# Side-chain replacements in a nanobody against a short-chain dehydrogenase/reductase

The target is a short-chain dehydrogenase/reductase (SDR) from an Acidiferrobacteraceae bacterium.

Target sequence: MPDHGESFVSIELDLANLEAAADHLTALSRKYPEVTGVICSAGRGRFGSLEEFSYADIRSLMDLNFTSQAYVIRAFLPILKRNGWGDVVIIGSEAALTGGARGAIYSASKSALRALAKSLRAESAASGVRVTIINPGMVRTDFFETLDFEPGPDPDNFIEPEDIAKAVGSVLATRTGTVVDEINLSPLKKVIRRKNPRDTDRS

Starting nanobody, numbered sequentially along the chain: QVQLVESGGGLVQAGDSLRLSCAASGRTSSIVEMGWFRQAPGKERERVASIVSVDGGTDYADSVKGRFTISRDNAKRTLYLQMNTLKPEDTAVYYCAAKSWAFRRYWGQGTQVTVSS

Folding the sequences together gives this model.
């Protein structure tokens, strides 16, 4: 009857509020000392020419996409290292690899995650902790609801969230002595559809 | 919810062999990798050997390579550690461990292995 997998605990945490997040993350890491990994996938898209961003917008996007993820890893990495058998999986973006027009802050935030992953990979290996970054292109999620673009409607134009989950599964199933450093995923056909500005305002 | 129960520990002489067993029960389909850890008095727990569920890939600590063999019987849901050419420095409590797709680790209660010279 109740054999539908492992126990599941849901905890809400506002990663946009970094001071509160730091305290909650410290407490959370102490409550779950037997975790074997962390997946860092929080973030949002914000696009526009640089002068269209307020100073607060720049700070808030970097805080959510990069700093909060560094906080999550900082909170759990000591436990993973002490346990000697762990994985850090960072969900980056194709934007970390190349920047495009109107993507300066977004791409910078994802490039920062990529640099973080490489540095942590180098310093965690001796402790038995693997670090992987997965850089997907456009994934079919609500990420694009507030943006003026989206993937094309054909199934070949987007990645499904399940495709990301399968990549993570492959990382975890890799023999402990081997690290998957970086995975790039993209739609088979890269089709981007611009949205009518009034349609996005109505959503 | 995975339960792990070790058996097979004991007192042996240097040079002897011993086989540890770990019976896994509960939601074992959630397990991505299993392994053996050991902890000697006053020392940190260390990974001895591990085996991946999907393809059987194995890893060993340098101190046991060539002497210990990890294996699995999927039908019996049992993990084994064959320990050959035992040395006094192999004396420790040996723990069966598993990690799951949900990033959770499970431990057994441990079984004592004592190797006298």
């Amino acid at each position: 009857m109740p054999d539908h997998g492992e126990s599941f605990v849901s905890i809400e945490l506002d990663l946009a509020n970094l001071e509160a997040a730091a305290d909650h993350l410290t407490a959370l890491s102490r409550k779950y000392p037997e975790v074997t990994g962390v997946i860092c996938s929080a973030g949002r898209g914000r696009f526009g020419s640089l002068e269209e961003f307020s100073y607060a917008d720049i700070r808030s996007l970097m805080d959510l996409n990069f700093t909060s993820q560094a906080y999550v890893i900082r909170a759990f990495l000591p436990i993973l290292k002490r346990n000697g058998w762990g994985d850090v999986v960072i969900i980056g973006s194709e934007a970390a690899l190349t920047g495009g027009a109107r993507g300066a802050i977004y791409s910078a935030s994802k490039s920062a995650l990529r640099a973080l992953a490489k540095s942590l990979r180098a310093e965690s290996a001796a402790s038995g902790v693997r670090v992987t970054i997965i850089n997907p292109g456009m994934v079919r999620t609500d990420f694009f609801e507030t943006l003026d673009f989206e993937p094309g409607p054909d199934p070949d134009n987007f990645i499904e969230p399940e495709d990301i989950a399968k990549a993570v599964g492959s990382v975890l199933a890799t023999r402990t002595g081997t690290v998957v450093d970086e995975i790039n995923l993209s739609p088979l056909k890269k089709v981007i559809r611009r949205k009518n500005p009034r349609d996005t305002d109505r959503s | 919810q995975v339960q792990l129960v070790e058996s097979g520990g004991g007192l042996v002489q240097a040079g002897d062999s011993l086989r540890l067993s770990c019976a896994a029960s509960g939601r074992t389909s959630s397990i991505v990798e299993m392994g053996w850890f050991r902890q000697a008095p006053g020392k940190e727990r260390e990974r001895v050997a591990s085996i991946v569920s999907v393809d059987g890939g194995t890893d060993y600590a340098d101190s046991v390579k060539g002497r210990f063999t990890i294996s699995r019987d999927n039908a019996k849901r049992t993990l084994y550690l064959q320990m050959n050419t035992l040395k006094p420095e192999d004396t420790a409590v040996y723990y069966c461990a598993a990690k799951s797709w949900a990033f959770r680790r499970y431990w057994g209660q441990g079984t004592q292995v004592t190797v006298s010279s």

All structures and binding effects here are computed predictions, and none was measured experimentally.

## S100H

S100H, in the binder's CDR3, was predicted to destabilize the complex severely. The original serine hydrogen-bonded to E6, in a loop near the target's N-terminus, whereas the mutant could not be placed with confidence. A bulky imidazole may be unable to reproduce the bond made by a short hydroxyl side chain. The starting design remained the running best.

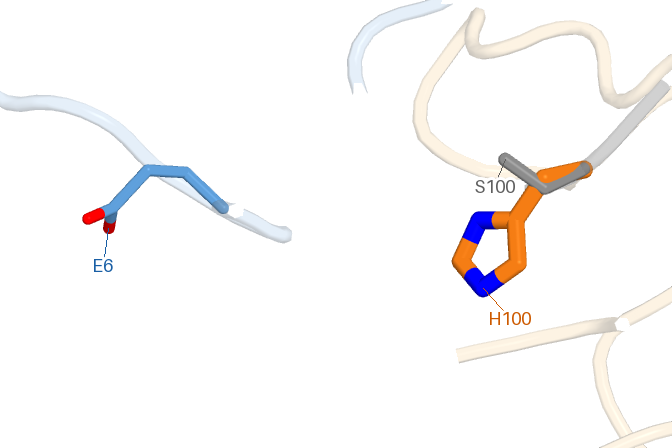
S100H beside target E6, with the old side chain in gray, the new one in orange and target residues in blue. Only one of the repeated predictions is pictured each time, with dashes for its possible hydrogen bonds; the text goes by what most predictions agree on, which may be fewer bonds.

## G57M+S100N

This mutant was expected to be a much weaker binder and was set aside. Binder G57, in CDR2, had only grazed target R175, while S100 had bonded to target E6. With no reliable pose for the mutant, the cost could have come from either replacement or both.

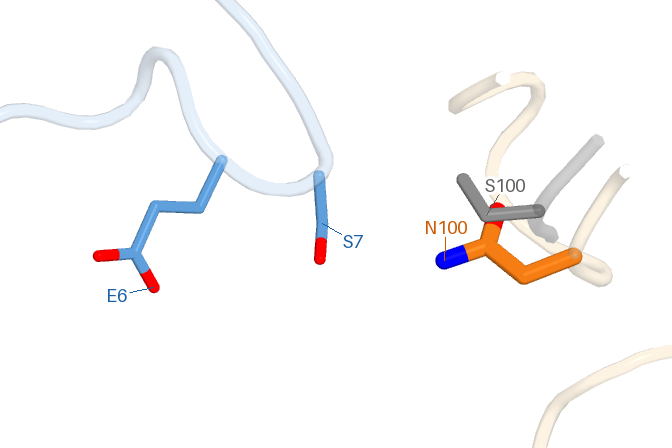
The S100N replacement near target E6 and S7.

## G57Q

G57Q alone was predicted to be deleterious, and the running best stood. The mutant's placement was uncertain, and the glycine's faint contact with target R175 explains little. Glycine allows backbone shapes that other residues disfavor, so CDR2 may depend on it for its conformation.

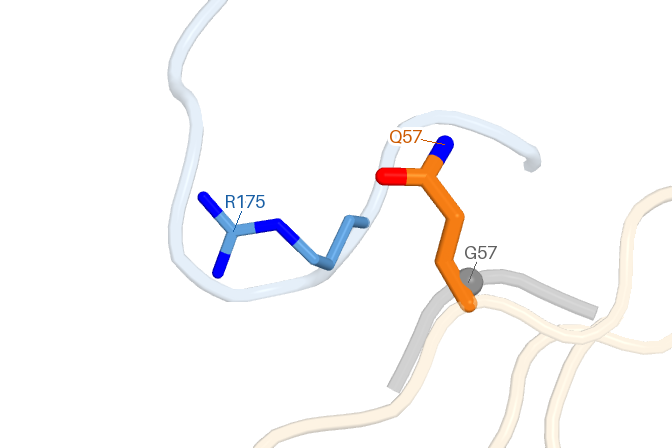
G57Q next to target R175.

## F103Y

By the model, F103Y was far less likely to bind, and it was dropped. The CDR3 phenylalanine had formed a backbone-to-backbone hydrogen bond with target T36 and packed against T36, strand residues G37 and I39, and helix residue L172. The mutant gave no dependable pose. Tyrosine adds only a hydroxyl, which suggests that this largely nonpolar site lacks either room or a partner for it.

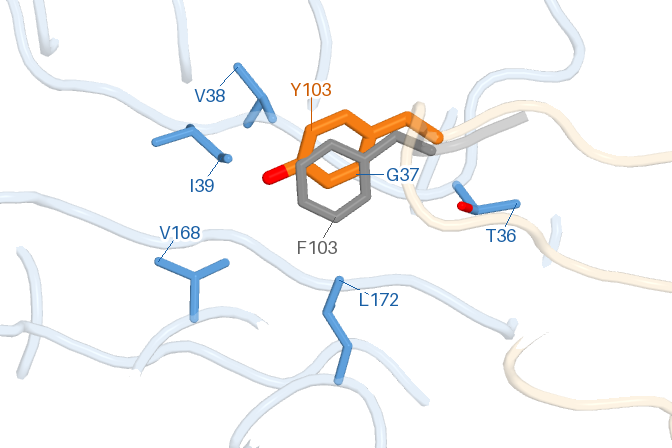
F103Y laid onto the earlier design's pose, among target T36, G37, V38, I39, V168 and L172.

## W101Y

W101Y was expected to enhance affinity and became the running best. The CDR3 tryptophan had rested on the target helix at G169, L172 and A173. Tyrosine kept G169 and L172 but gave up A173, while the backbone of binder F103 gained a further hydrogen bond to target T36. The smaller ring may have let the loop settle more closely onto the target.

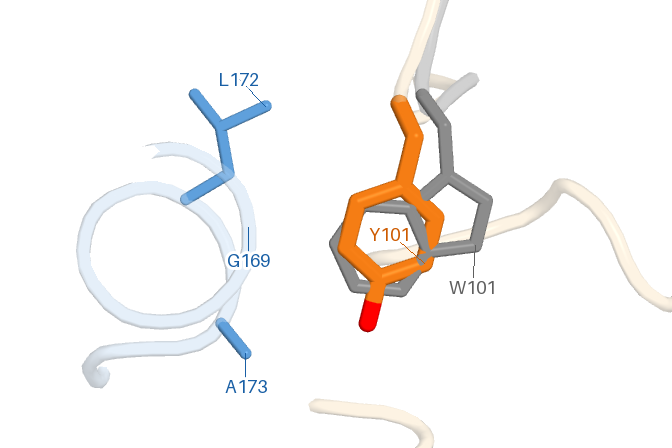
W101Y against target G169, L172 and A173.

## E33D

A large loss of affinity was predicted for E33D, in CDR1, so the glutamate stayed. It had hydrogen-bonded to target W85 and T176 and also packed on W85. Aspartate retained the packing and the bond to T176, but not the bond to W85. Elsewhere, binder D59 lost its hydrogen bonds to the backbone of target T176 and G177, and binder R105 lost its bond to the backbone of target N83. The charge was unchanged, so glutamate's longer reach probably mattered for bridging these target loops.

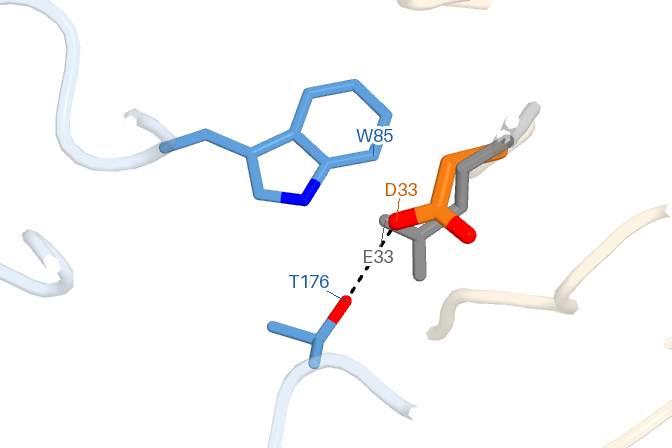
E33D with target W85 and T176.

## F103L

F103L was predicted to stabilize the complex and joined W101Y in the running best. Leucine preserved the backbone hydrogen bonds to target T36 and the packing against G37, I39 and L172. It shed the phenylalanine's packing on T36 and V38, and binder Y101 lost contact with target L172. These losses do not explain the gain, though a smaller, more flexible hydrophobic side chain may fit between strand and helix with less strain.

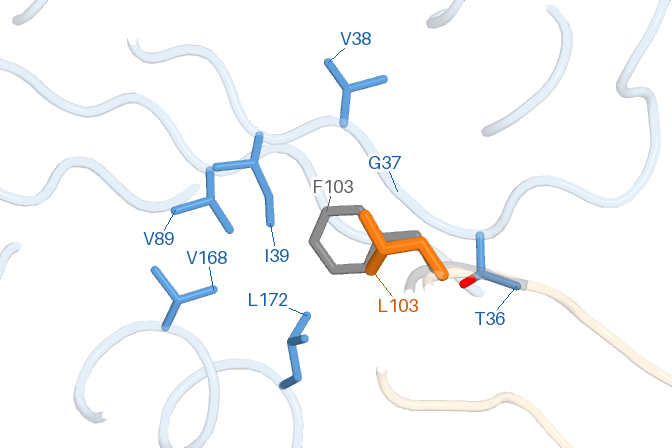
F103L among target T36, G37, V38, I39, V89, V168 and L172.

## K99T+S100N

K99T+S100N, both in CDR3, was predicted to be strongly deleterious and was not kept. Binder K99 had packed on target T36 and W85 and formed a salt bridge with D87, despite the nearby positive charge of target R130. Binder S100 only brushed target T36 in this running best. Threonine cannot make that salt bridge, but the mutant's pose was unresolved and the replacements' effects could not be separated.

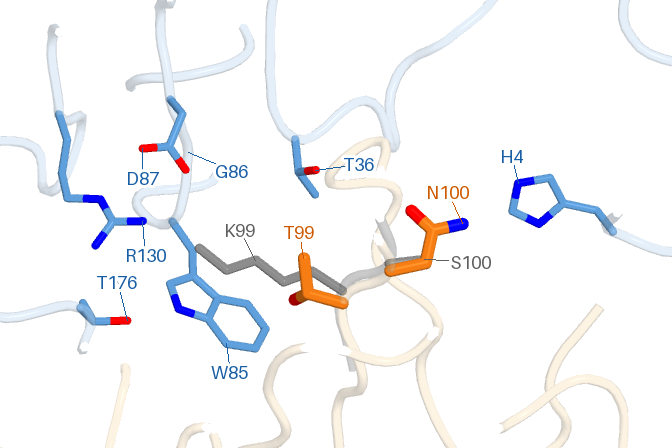
K99T+S100N laid onto the earlier design's pose, near target H4, T36, W85, G86, D87, R130 and T176.

## L103S

The model rated L103S as much less likely to bind, leaving leucine in place. No trustworthy pose emerged. Serine could in principle keep the backbone bonds to target T36, but it is small and polar, and would probably leave the space against G37, I39 and L172 unfilled.

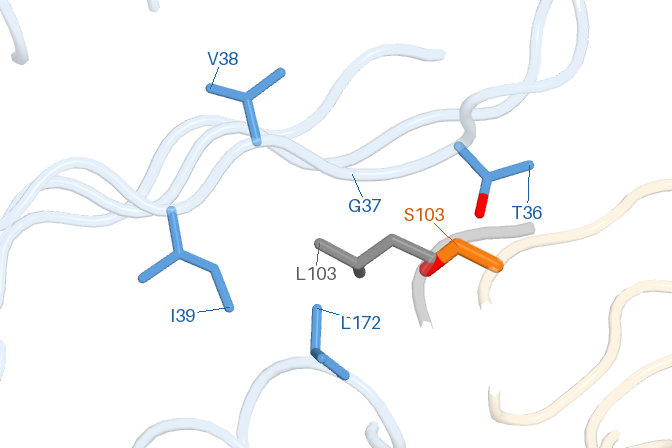
L103S facing target T36, G37, V38, I39 and L172.

## E33A+L103I

E33A+L103I was expected to reduce affinity sharply, and the running best was unchanged. Alanine cannot make the glutamate's hydrogen bonds to target W85 and T176. Isoleucine is hydrophobic like leucine, but branches closer to the backbone and might sit differently against target I39 and L172. The mutant had no convincing pose, and this pairing cannot show whether isoleucine alone would be tolerated.

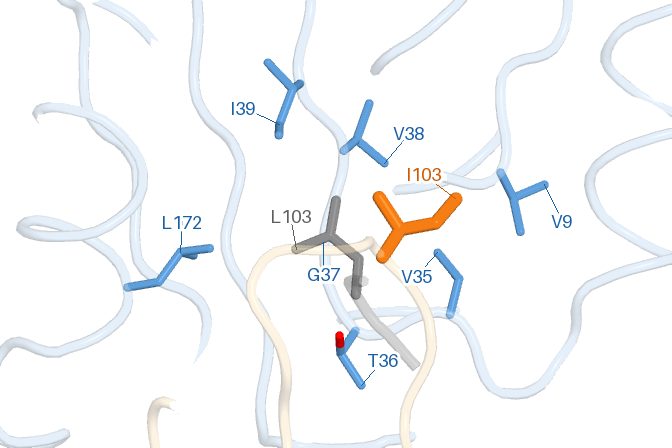
The L103I replacement among target V9, V35, T36, G37, V38, I39 and L172.

## R27S+V52A

Together, R27S and V52A were expected to give a stronger binder, and both entered the running best. In CDR1, R27 had only skimmed target H4 and G5, and serine made no lasting contact. In CDR2, alanine packed on target R175 as valine had.

Other contacts shifted. Binder E33 gained packing on target T176, and binder A97 on target W85. Binder V32 lost target A173, and binder R105 lost its bond to the backbone of target N83. Trimming these side chains may have let the nanobody seat differently, but neither replacement can be credited alone.

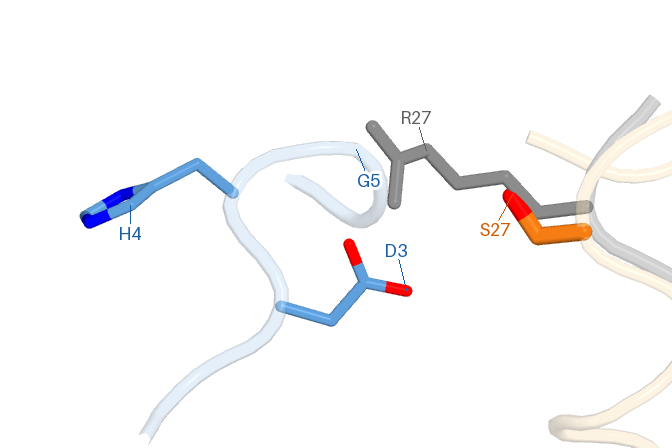
The R27S replacement near target D3, H4 and G5.

## K99I

K99I was predicted to destabilize the complex greatly, so lysine was retained. The mutant could not be positioned reliably. Isoleucine offers hydrocarbon for packing against target T36 and W85, but has neither lysine's reach nor its charge. The salt bridge to target D87 therefore seems to be worth more than any relief from repulsion by target R130.

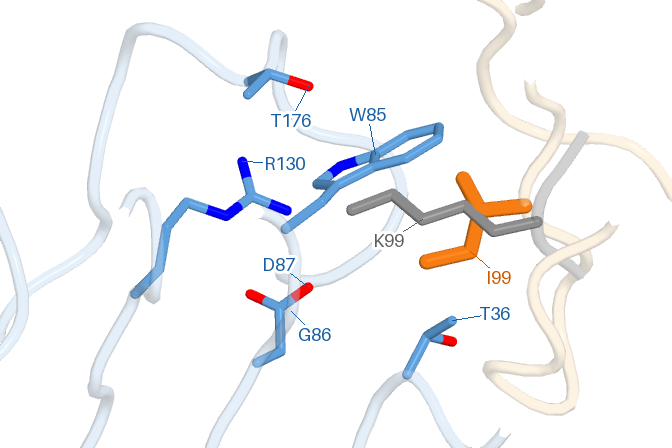
K99I near target T36, W85, G86, D87, R130 and T176.

## S50A+Y101D

A far weaker binder was expected from S50A+Y101D, and it was discarded. Binder S50, in CDR2, had lain at the edge of contact with target W85 and T176, while Y101 had packed on target G169. Trading an aromatic ring for a charge against that helix is a plausible cause. However, the mutant's pose was uncertain, and S50A may have contributed.

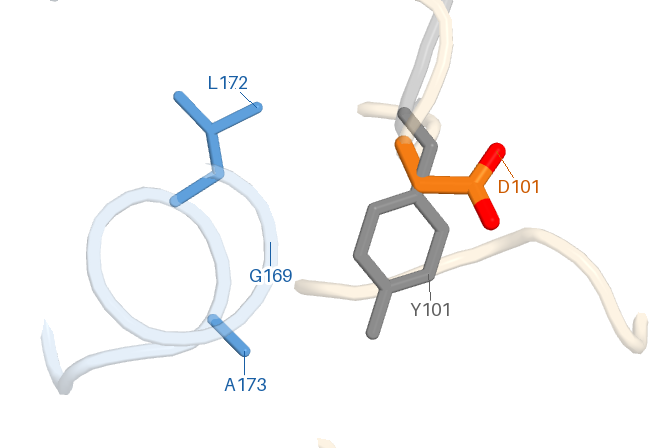
The Y101D replacement beside target G169, L172 and A173.

## Y106K

Y106K, in CDR3, was predicted to be roughly neutral and did not displace the running best. Tyrosine had hydrogen-bonded to target E6, but lysine found no steady partner, despite its complementary charge. The backbone of binder R104 gained a bond to target T36, and binder R105 regained its bond to the backbone of target N83. Binder V32 lost its packing on target L172. These shifts may have balanced out.

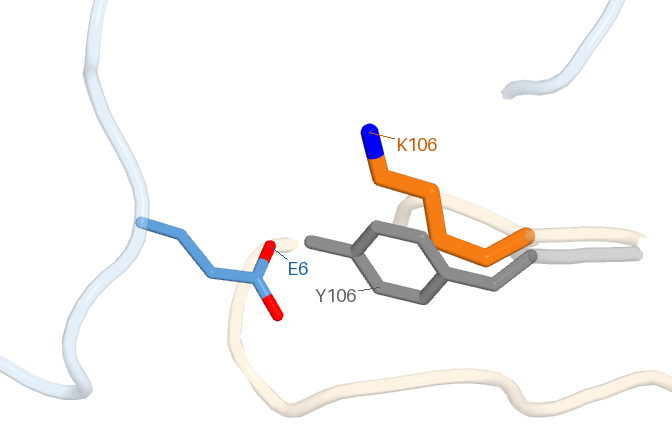
Y106K near target E6.

## Y106D

Y106D was likewise expected to leave affinity about the same, so tyrosine stayed. Aspartate made no persistent contact, and binder R104 again gained a backbone bond to target T36. Binder S100 lost its bond to target E6, while binder A97 and R105 lost packing on target W85 and T36, respectively. Tolerance of either charge suggests that this side chain contributes little.

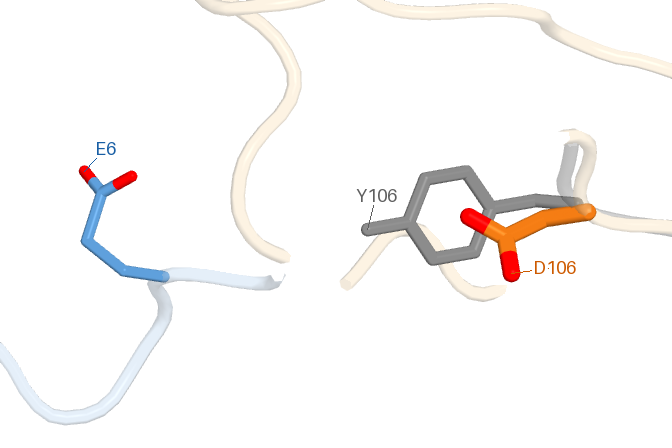
Y106D near target E6.

## The final design

The best design overall was R27S+V52A+W101Y+F103L. It had a confidently modelled interface and was expected to be a much stronger binder than the starting nanobody.

Final sequence: QVQLVESGGGLVQAGDSLRLSCAASGSTSSIVEMGWFRQAPGKERERVASIASVDGGTDYADSVKGRFTISRDNAKRTLYLQMNTLKPEDTAVYYCAAKSYALRRYWGQGTQVTVSS

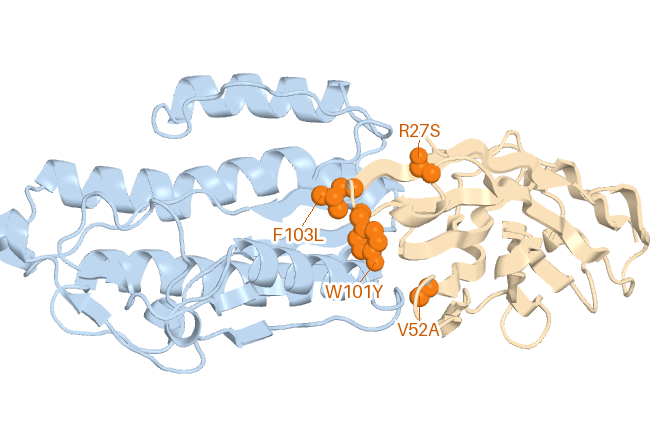
The whole final complex, with the target in pale blue, the binder in pale orange and the side chains that differ from the start as orange spheres.

## What this target wants from a binder

The predictions favor a CDR3 that hydrogen-bonds through its backbone to target T36 and places a hydrophobic side chain at binder position 103 against target G37, V38, I39 and L172. Leucine did better there than phenylalanine, while serine and tyrosine fared badly. At binder position 101, facing target G169, tyrosine was preferred to tryptophan.

They also favor long charged side chains around target W85: binder E33 to bridge W85 and T176, and binder K99 to pair with target D87. Binder D59 and R105 formed salt bridges with target R175 and E34, respectively, though neither was varied. Smaller residues at binder positions 27 and 52 were favored as a pair, and position 106 accepted either charge.

The models argue against shortening binder E33 or removing the charge of K99. Binder G57 and S100 are also best left alone, since every mutant that enlarged either was predicted to bind more weakly.